# Substitutions in a minibinder against transcription elongation factor GreA

The target was transcription elongation factor GreA from Candidatus Uhrbacteria.

Target sequence: MVDFHVLPETLERYRRELFELKKRYPIIKAEMQRTAEEGDFSENAGYQAAKRELRRVNSRMTILEDRITQAIVIDGGPSDGSIGIGSTVVLHNGQEKLFRIVGPLDVNLLFGQISYRSPLGAALMGKRTGDEVQVNNVTWKIIRVGADR

Starting binder sequence: NVKELKKLKGKMSKKEIKKVKKKLVKKAKKIQKKLKKMEKNGESDEAFEELQDELEMVMMEIMILEQ

Here is the predicted structure of the unmutated complex.
């Protein structure tokens, strides 16, 4: 099962990063080729540094290309009142807290972004206003389900 | 552990609560930094998600102390 649910701003960030790396790649490759002519490769710090950087950039470009190609942009959740990927929910466990259900690549617990795969996120999937869930001995009441405007 | 922390909070002074909260916030920041590095390297989804789940637990513990 392929799961690359991402926020729109995350996909745009990946595209921008990939564009910048594609600009850097030929420059680093030229530096590696230039330093290859300076002597013994095993003792050439410039060549070894350029080789490591080229490998790192190439690896990152591959990761980003895969994510961009497989991306499923989050659409704000189901319209039938149930909680799904992209839903915004208000939960209560003594205080009200706002959460957004996102994919693993967009988790940010300081801003209430939780994965649909996490203990709390998974327990919420398919639930509705008025339901309760228990996660790690914490009981959460679902106060409201709706897309954040 | 959230269950144990709920029990202990009722017996803790305001000063003790602040001290434990600072420790938990520091732990949360350390986990977040590691997650960011793992994301950049395209590292294992299983290990990455396990660490995210640990961070979720730490955040629940902080939330309990803030009540």

Every structure and every effect on binding described here was predicted by computation, not measured.

## Step 1: Phe48 to Tyr, Gln52 to Phe

When it came to tyrosine in place of the binder's Phe48 and phenylalanine in place of Gln52, predicted binding got far worse, and the starting design remained the current lead. Both residues sat on the third helix. Phe48 had rested against target Pro104, while Gln52 hydrogen-bonded to that proline's backbone and touched Val107. Phenylalanine cannot make that bond, but the variant could not be placed reliably, and either substitution might have been responsible.

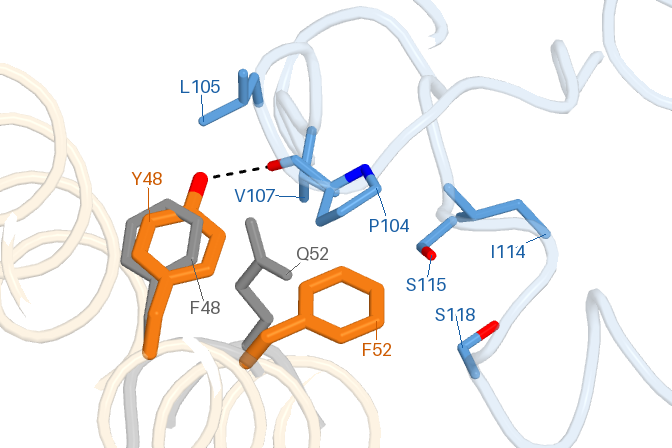
Tyrosine in place of Phe48 and phenylalanine in place of Gln52 near target Pro104 and Val107, with old side chains gray, new ones orange and target residues blue. Dashes in these pictures mark polar contacts in a single prediction; the discussion ignores those that don't recur across predictions.

## Step 2: Phe48 to Leu, Glu56 to Gln

For leucine in place of Phe48 with glutamine in place of Glu56, the predicted binding outlook was strongly negative. Glu56, midway along the third helix, had hydrogen-bonded to target Ser118 and the backbone of Leu120, and also packed against Leu120. The pair removed both its charge and the aromatic ring beside target Pro104, and no dependable pose emerged.

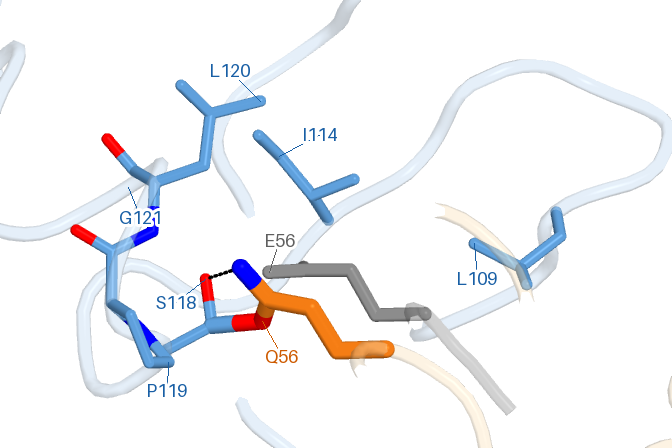
Glutamine in place of Glu56, beside target Ser118, Pro119 and Leu120.

## Step 3: Glu56 to Arg

With arginine in place of Glu56, predicted binding came out far weaker than for the current lead, and the pose was uncertain. A carboxylate accepts hydrogen bonds, whereas arginine's longer, positive side chain donates them, probably a poor match for target Ser118 and the Leu120 backbone.

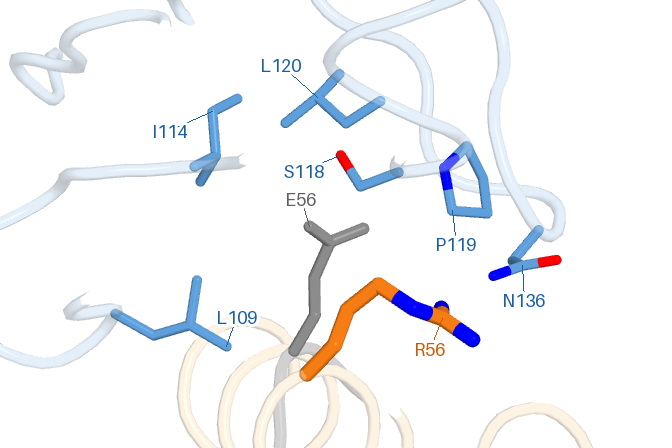
Arginine in place of Glu56, near target Ser118 and Leu120.

## Step 4: Leu55 to Arg

As for arginine in place of Leu55, modelled binding got much worse. This third-helix leucine had lain against target Leu109. The variant had no trustworthy pose, plausibly because a charged group suited that hydrophobic contact badly.

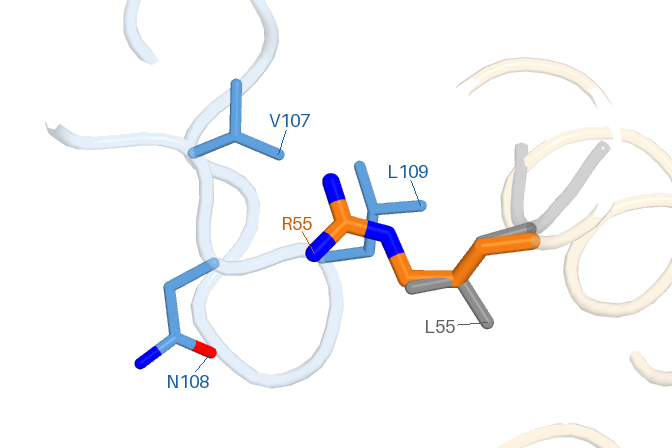
Arginine in place of Leu55 near target Leu109, with the variant laid onto the earlier design's pose.

## Step 5: Glu56 to Gln, Met59 to Pro

Glutamine in place of Glu56 with proline in place of Met59 had a very poor predicted binding outlook. Met59 had also packed against target Leu109, and proline tends to disrupt a helix. No convincing complex formed in the model, though the proline's effect could not be separated from that of neutralizing Glu56.

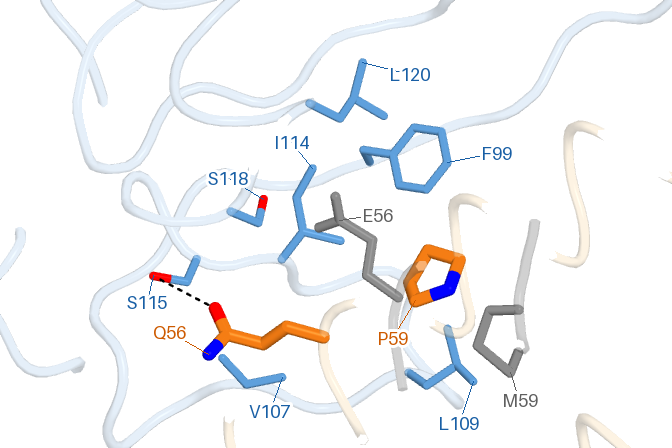
Glutamine in place of Glu56 and proline in place of Met59, near target Leu109, Ser118 and Leu120.

## Step 6: Gln52 to Phe, Glu56 to Leu

With phenylalanine in place of Gln52 and leucine in place of Glu56, computed binding fell far below the current lead's. Neither new side chain could supply the former hydrogen bonds to target Pro104, Ser118 and Leu120, which may be why the pose was unresolved.

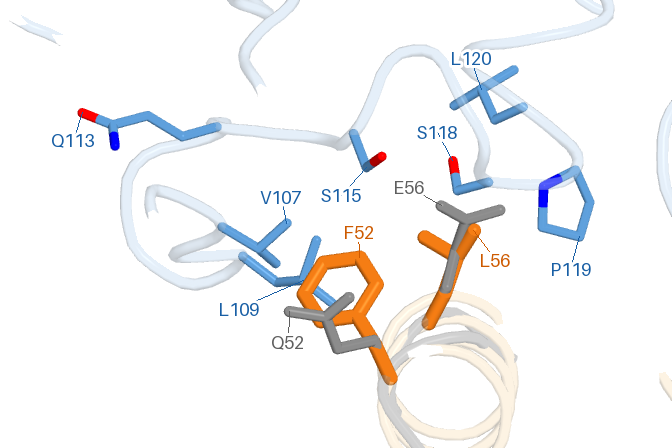
Phenylalanine in place of Gln52 and leucine in place of Glu56 near target Val107 and Ser118, with the variant laid onto the earlier design's pose.

## Step 7: Phe48 to Trp, Glu49 to Arg

When it came to tryptophan in place of Phe48 and arginine in place of Glu49, predicted binding worsened sharply. Glu49 had touched target Pro104 and formed a salt bridge with Arg117. Charge repulsion there, the bulkier ring at 48, or both could have accounted for the lack of a reliable pose.

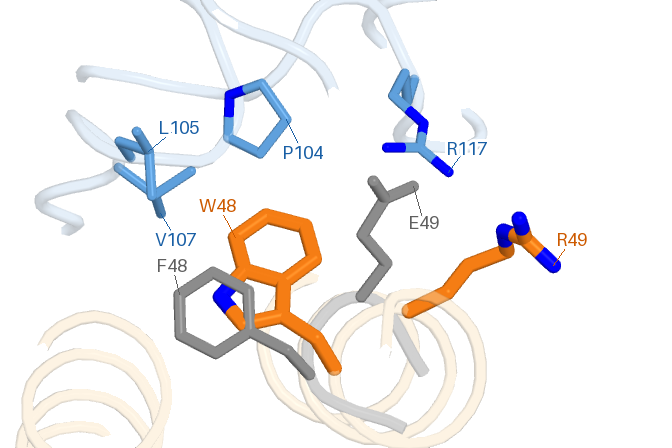
Tryptophan in place of Phe48 and arginine in place of Glu49, near target Pro104 and Arg117.

## Step 8: Glu56 to Val

For valine in place of Glu56, the modelled binding outlook was strongly negative. Valine packed against target Leu109 but lost the contacts with Ser118 and Leu120, and the binder's terminal Gln67 lost a hydrogen bond to target Asn93. Hydrophobic packing apparently could not replace the glutamate's polar bonds.

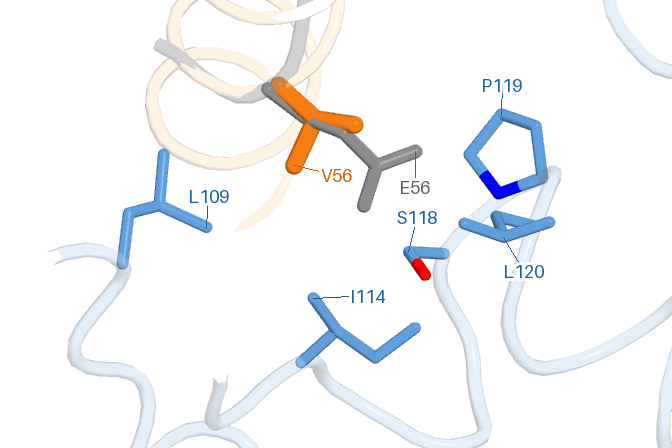
Valine in place of Glu56, near target Leu109, Ser118 and Leu120.

## Step 9: Glu56 to Tyr

With tyrosine in place of Glu56, predicted binding came out much weaker than for the current lead, still the starting design, and the placement was uncertain. Tyrosine can hydrogen-bond, but its large neutral ring probably could not reproduce the carboxylate's fit against target Ser118 and Leu120.

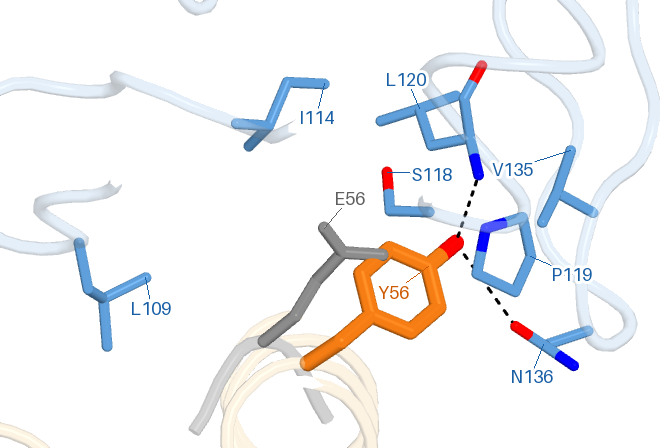
Tyrosine in place of Glu56, near target Ser118, Pro119 and Leu120.

## Step 10: Ile64 to Glu

As for glutamate in place of Ile64, predicted binding got better, and this variant became the current lead. Ile64, late in the third helix, had only grazed target Asn93, and the glutamate made no lasting contact. Binder Lys6 lost its hydrogen bond to the backbone of target Asn137, and Gln67 lost one to Asn93. The contacts did not explain the gain.

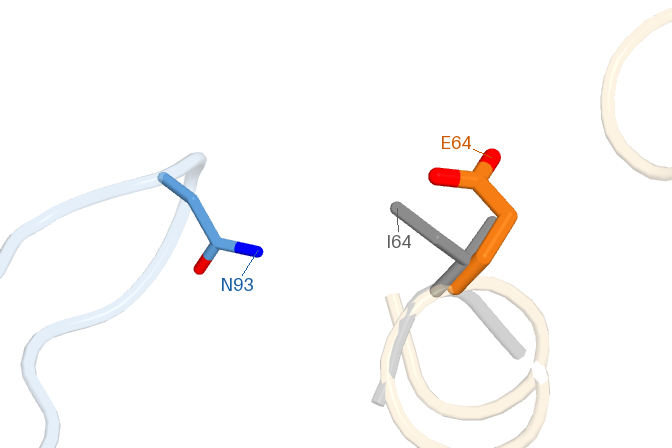
Glutamate in place of Ile64, near target Asn93.

## Step 11: Gly42 to Gln, Asp45 to Val

Glutamine in place of Gly42 with valine in place of Asp45 had a far poorer predicted binding outlook than the current lead. Both lay in the loop between the second and third helices. Gly42 had brushed target Ile63 and Arg67, and the glutamine packed against Ile63; position 45 had no stable contact either way. Binder Lys40 lost its backbone hydrogen bond to target Arg60, suggesting a disturbed loop.

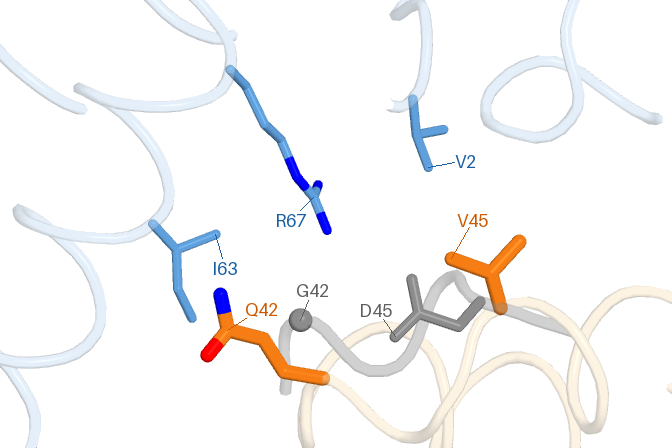
Glutamine in place of Gly42 and valine in place of Asp45, with target Ile63 and Arg67.

## Step 12: Gln32 to Asn, Lys40 to Glu

With asparagine in place of Gln32 and glutamate in place of Lys40, both in the second helix, computed binding came out stronger, and the pair was carried into the current lead. Position 32 made no persistent target contact before or after, and position 40 kept its backbone hydrogen bond to target Arg60. A negative charge near that arginine may have helped, but no new salt bridge appeared and neither substitution was tested alone.

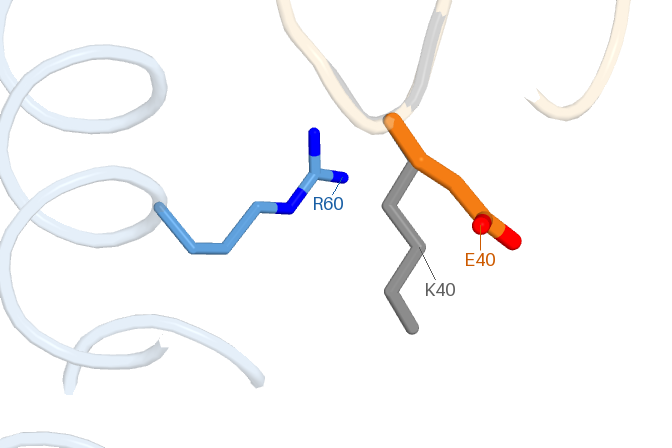
Glutamate in place of Lys40, beside target Arg60.

## Step 13: Glu39 to Val

When it came to valine in place of Glu39, predicted binding got far worse. From the second helix, Glu39 had formed salt bridges and backbone hydrogen bonds with target Arg60 and Arg67, and packed against Arg67. Valine has no charge to offer them, a likely reason that no reliable pose was found.

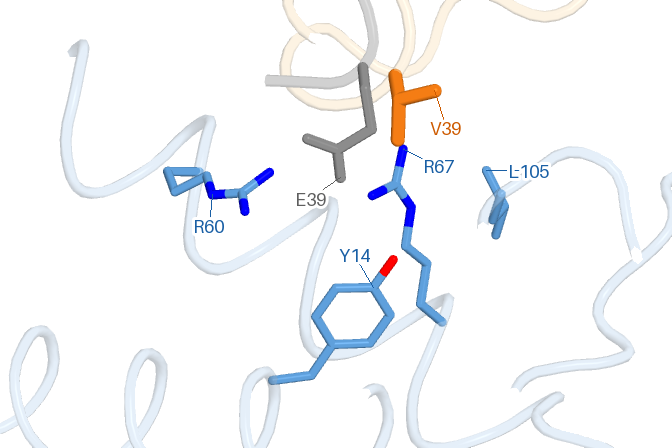
Valine in place of Glu39, with target Arg60 and Arg67.

## Step 14: Glu39 to Trp

For tryptophan in place of Glu39, the predicted binding outlook was strongly negative. The pose shifted: tryptophan left the arginines to pack against target Val2, Asp3, Phe4, Pro104, Leu105 and Arg117, hydrogen-bonding to the Asp3 backbone. Binder Asn32 and Lys36 reached target Val107 and Leu105 respectively. Meanwhile binder Glu49 and Gln52 lost their hold on target Pro104, and binder Val2 left target Val138. The new contacts apparently could not compensate for the original arrangement.

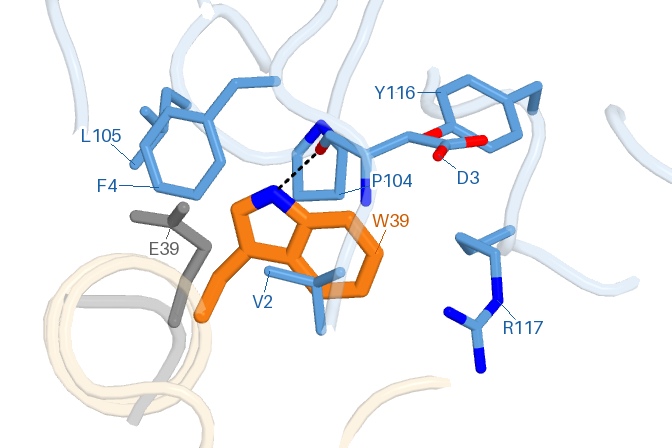
Tryptophan in place of Glu39 near target Asp3, Phe4 and Pro104, with the old binder laid onto the new pose.

## Step 15: Gln52 to Asn, Met57 to Leu

With asparagine in place of Gln52 and leucine in place of Met57, modelled binding came out weaker than for the current lead. Leucine kept methionine's contact with target Asn136. Asparagine still touched target Val107 but lost the bond to the Pro104 backbone, perhaps being too short. Hydrogen bonds from binder Glu39 to target Arg60 and from Gln67 to the Asn93 backbone also disappeared. Either substitution could have contributed.

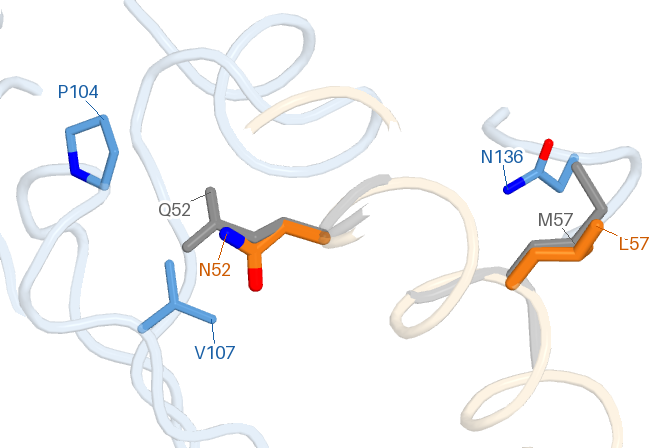
Asparagine in place of Gln52 and leucine in place of Met57, with target Pro104, Val107 and Asn136.

## Step 16: Glu39 to Val, Met60 to Leu

As for valine in place of Glu39 with leucine in place of Met60, predicted binding got much worse and the pose was uncertain. Met60, on the third helix, had nestled against target Leu120, Val135, Asn136 and Trp140. Since the valine alone had caused a large drop, this step said little about the leucine.

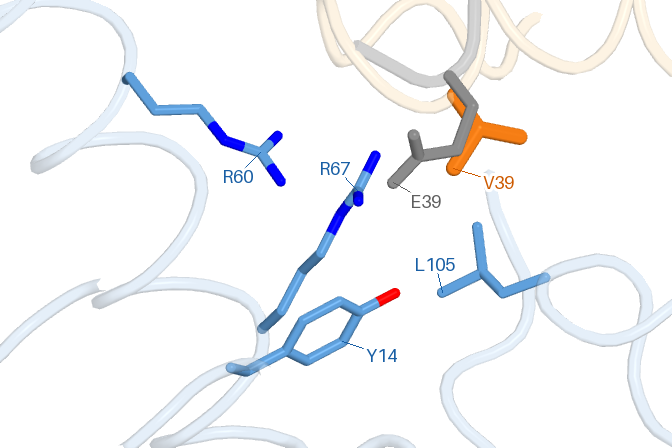
Valine in place of Glu39, near target Arg60 and Arg67.

## Step 17: Gln52 to Arg

Arginine in place of Gln52 had a very poor computed binding outlook. It packed against target Val107 and Ser115 but lost the hydrogen bond to the Pro104 backbone. Binder Glu49 also left Pro104, and Glu39 lost its backbone bond to target Arg60, although Gln67 regained a bond to target Asn93. Glutamine's reach and neutral amide seemed to fit this spot better.

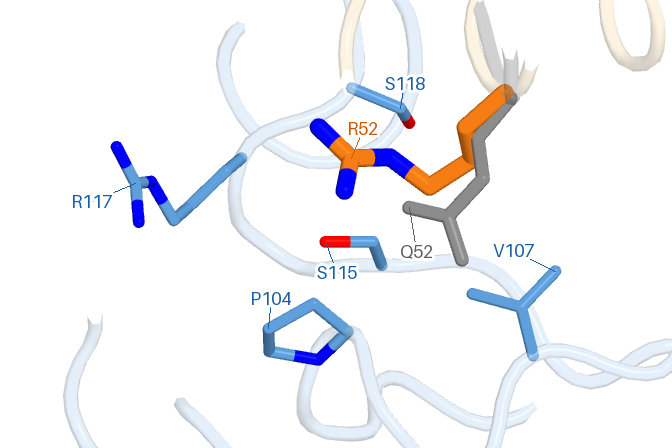
Arginine in place of Gln52, near target Pro104, Val107 and Ser115.

## Step 18: Lys3 to Gly

With glycine in place of Lys3, predicted binding came out about equal to that of the current lead, which was retained. This first-helix lysine had leaned on target Asn137, and glycine made no steady contact, so that interaction probably contributed little.

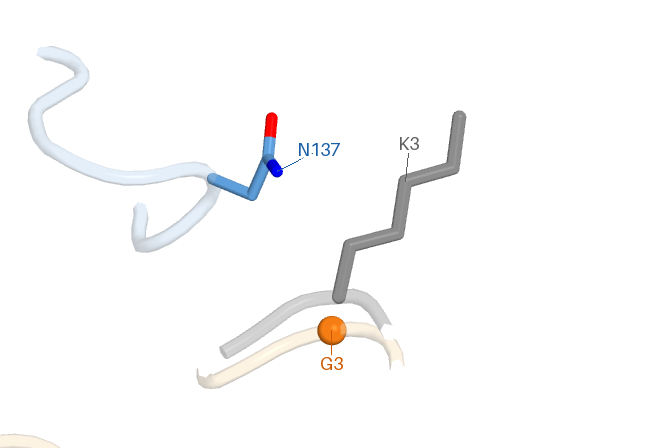
Glycine in place of Lys3, near target Asn137.

## Step 19: Met60 to Leu

When it came to leucine in place of Met60, predicted binding stayed about where it was, and the current lead was unchanged. Leucine kept only target Trp140 among methionine's partners, while binder Met57 gained a contact with target Pro119. The site appeared to tolerate another hydrophobic side chain of similar size.

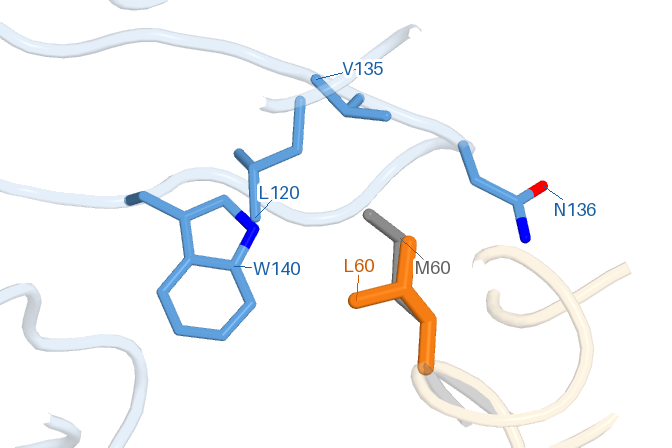
Leucine in place of Met60, with target Leu120, Val135, Asn136 and Trp140.

## The final design

The best design was the one from step 12, with asparagine in place of Gln32, glutamate in place of Lys40 and glutamate in place of Ile64. Its predicted binding was far better than the starting design's, and its interface was modelled with confidence.

Final binder sequence: NVKELKKLKGKMSKKEIKKVKKKLVKKAKKINKKLKKMEENGESDEAFEELQDELEMVMMEIMELEQ

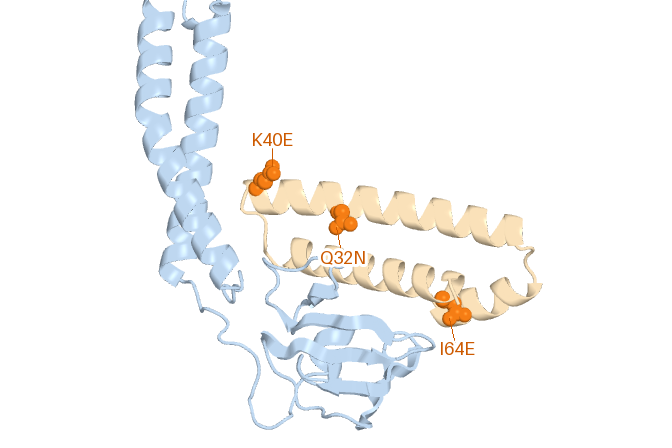
The whole final complex, with the target pale blue, the binder pale orange and side chains that differ from the start as orange spheres.

## What this target wants from a binder

The predictions most clearly favored two binder glutamates: Glu39, pairing with target Arg60 and Arg67, and Glu56, hydrogen-bonding to target Ser118 and the Leu120 backbone. Every variant that replaced either fared far worse. They also favored glutamine at 52, reaching the target's Pro104 backbone, and leucine at 55 against target Leu109.

Binder Phe48 against target Pro104, Glu49 against Arg117, Met59 against Leu109 and the Gly42 and Asp45 loop residues looked worth keeping, though they were changed only in pairs. Position 60 accepted methionine or leucine beside target Trp140, and binder Lys3 seemed dispensable. The predicted gains came at the margins, from Glu64 and from Asn32 with Glu40, without new contacts at those positions.

The predictions argued against arginine at 52, 55 or 56, and against trading the hydrogen bonds and salt bridges of Glu39 and Glu56 for hydrophobic packing, even where that created new contacts.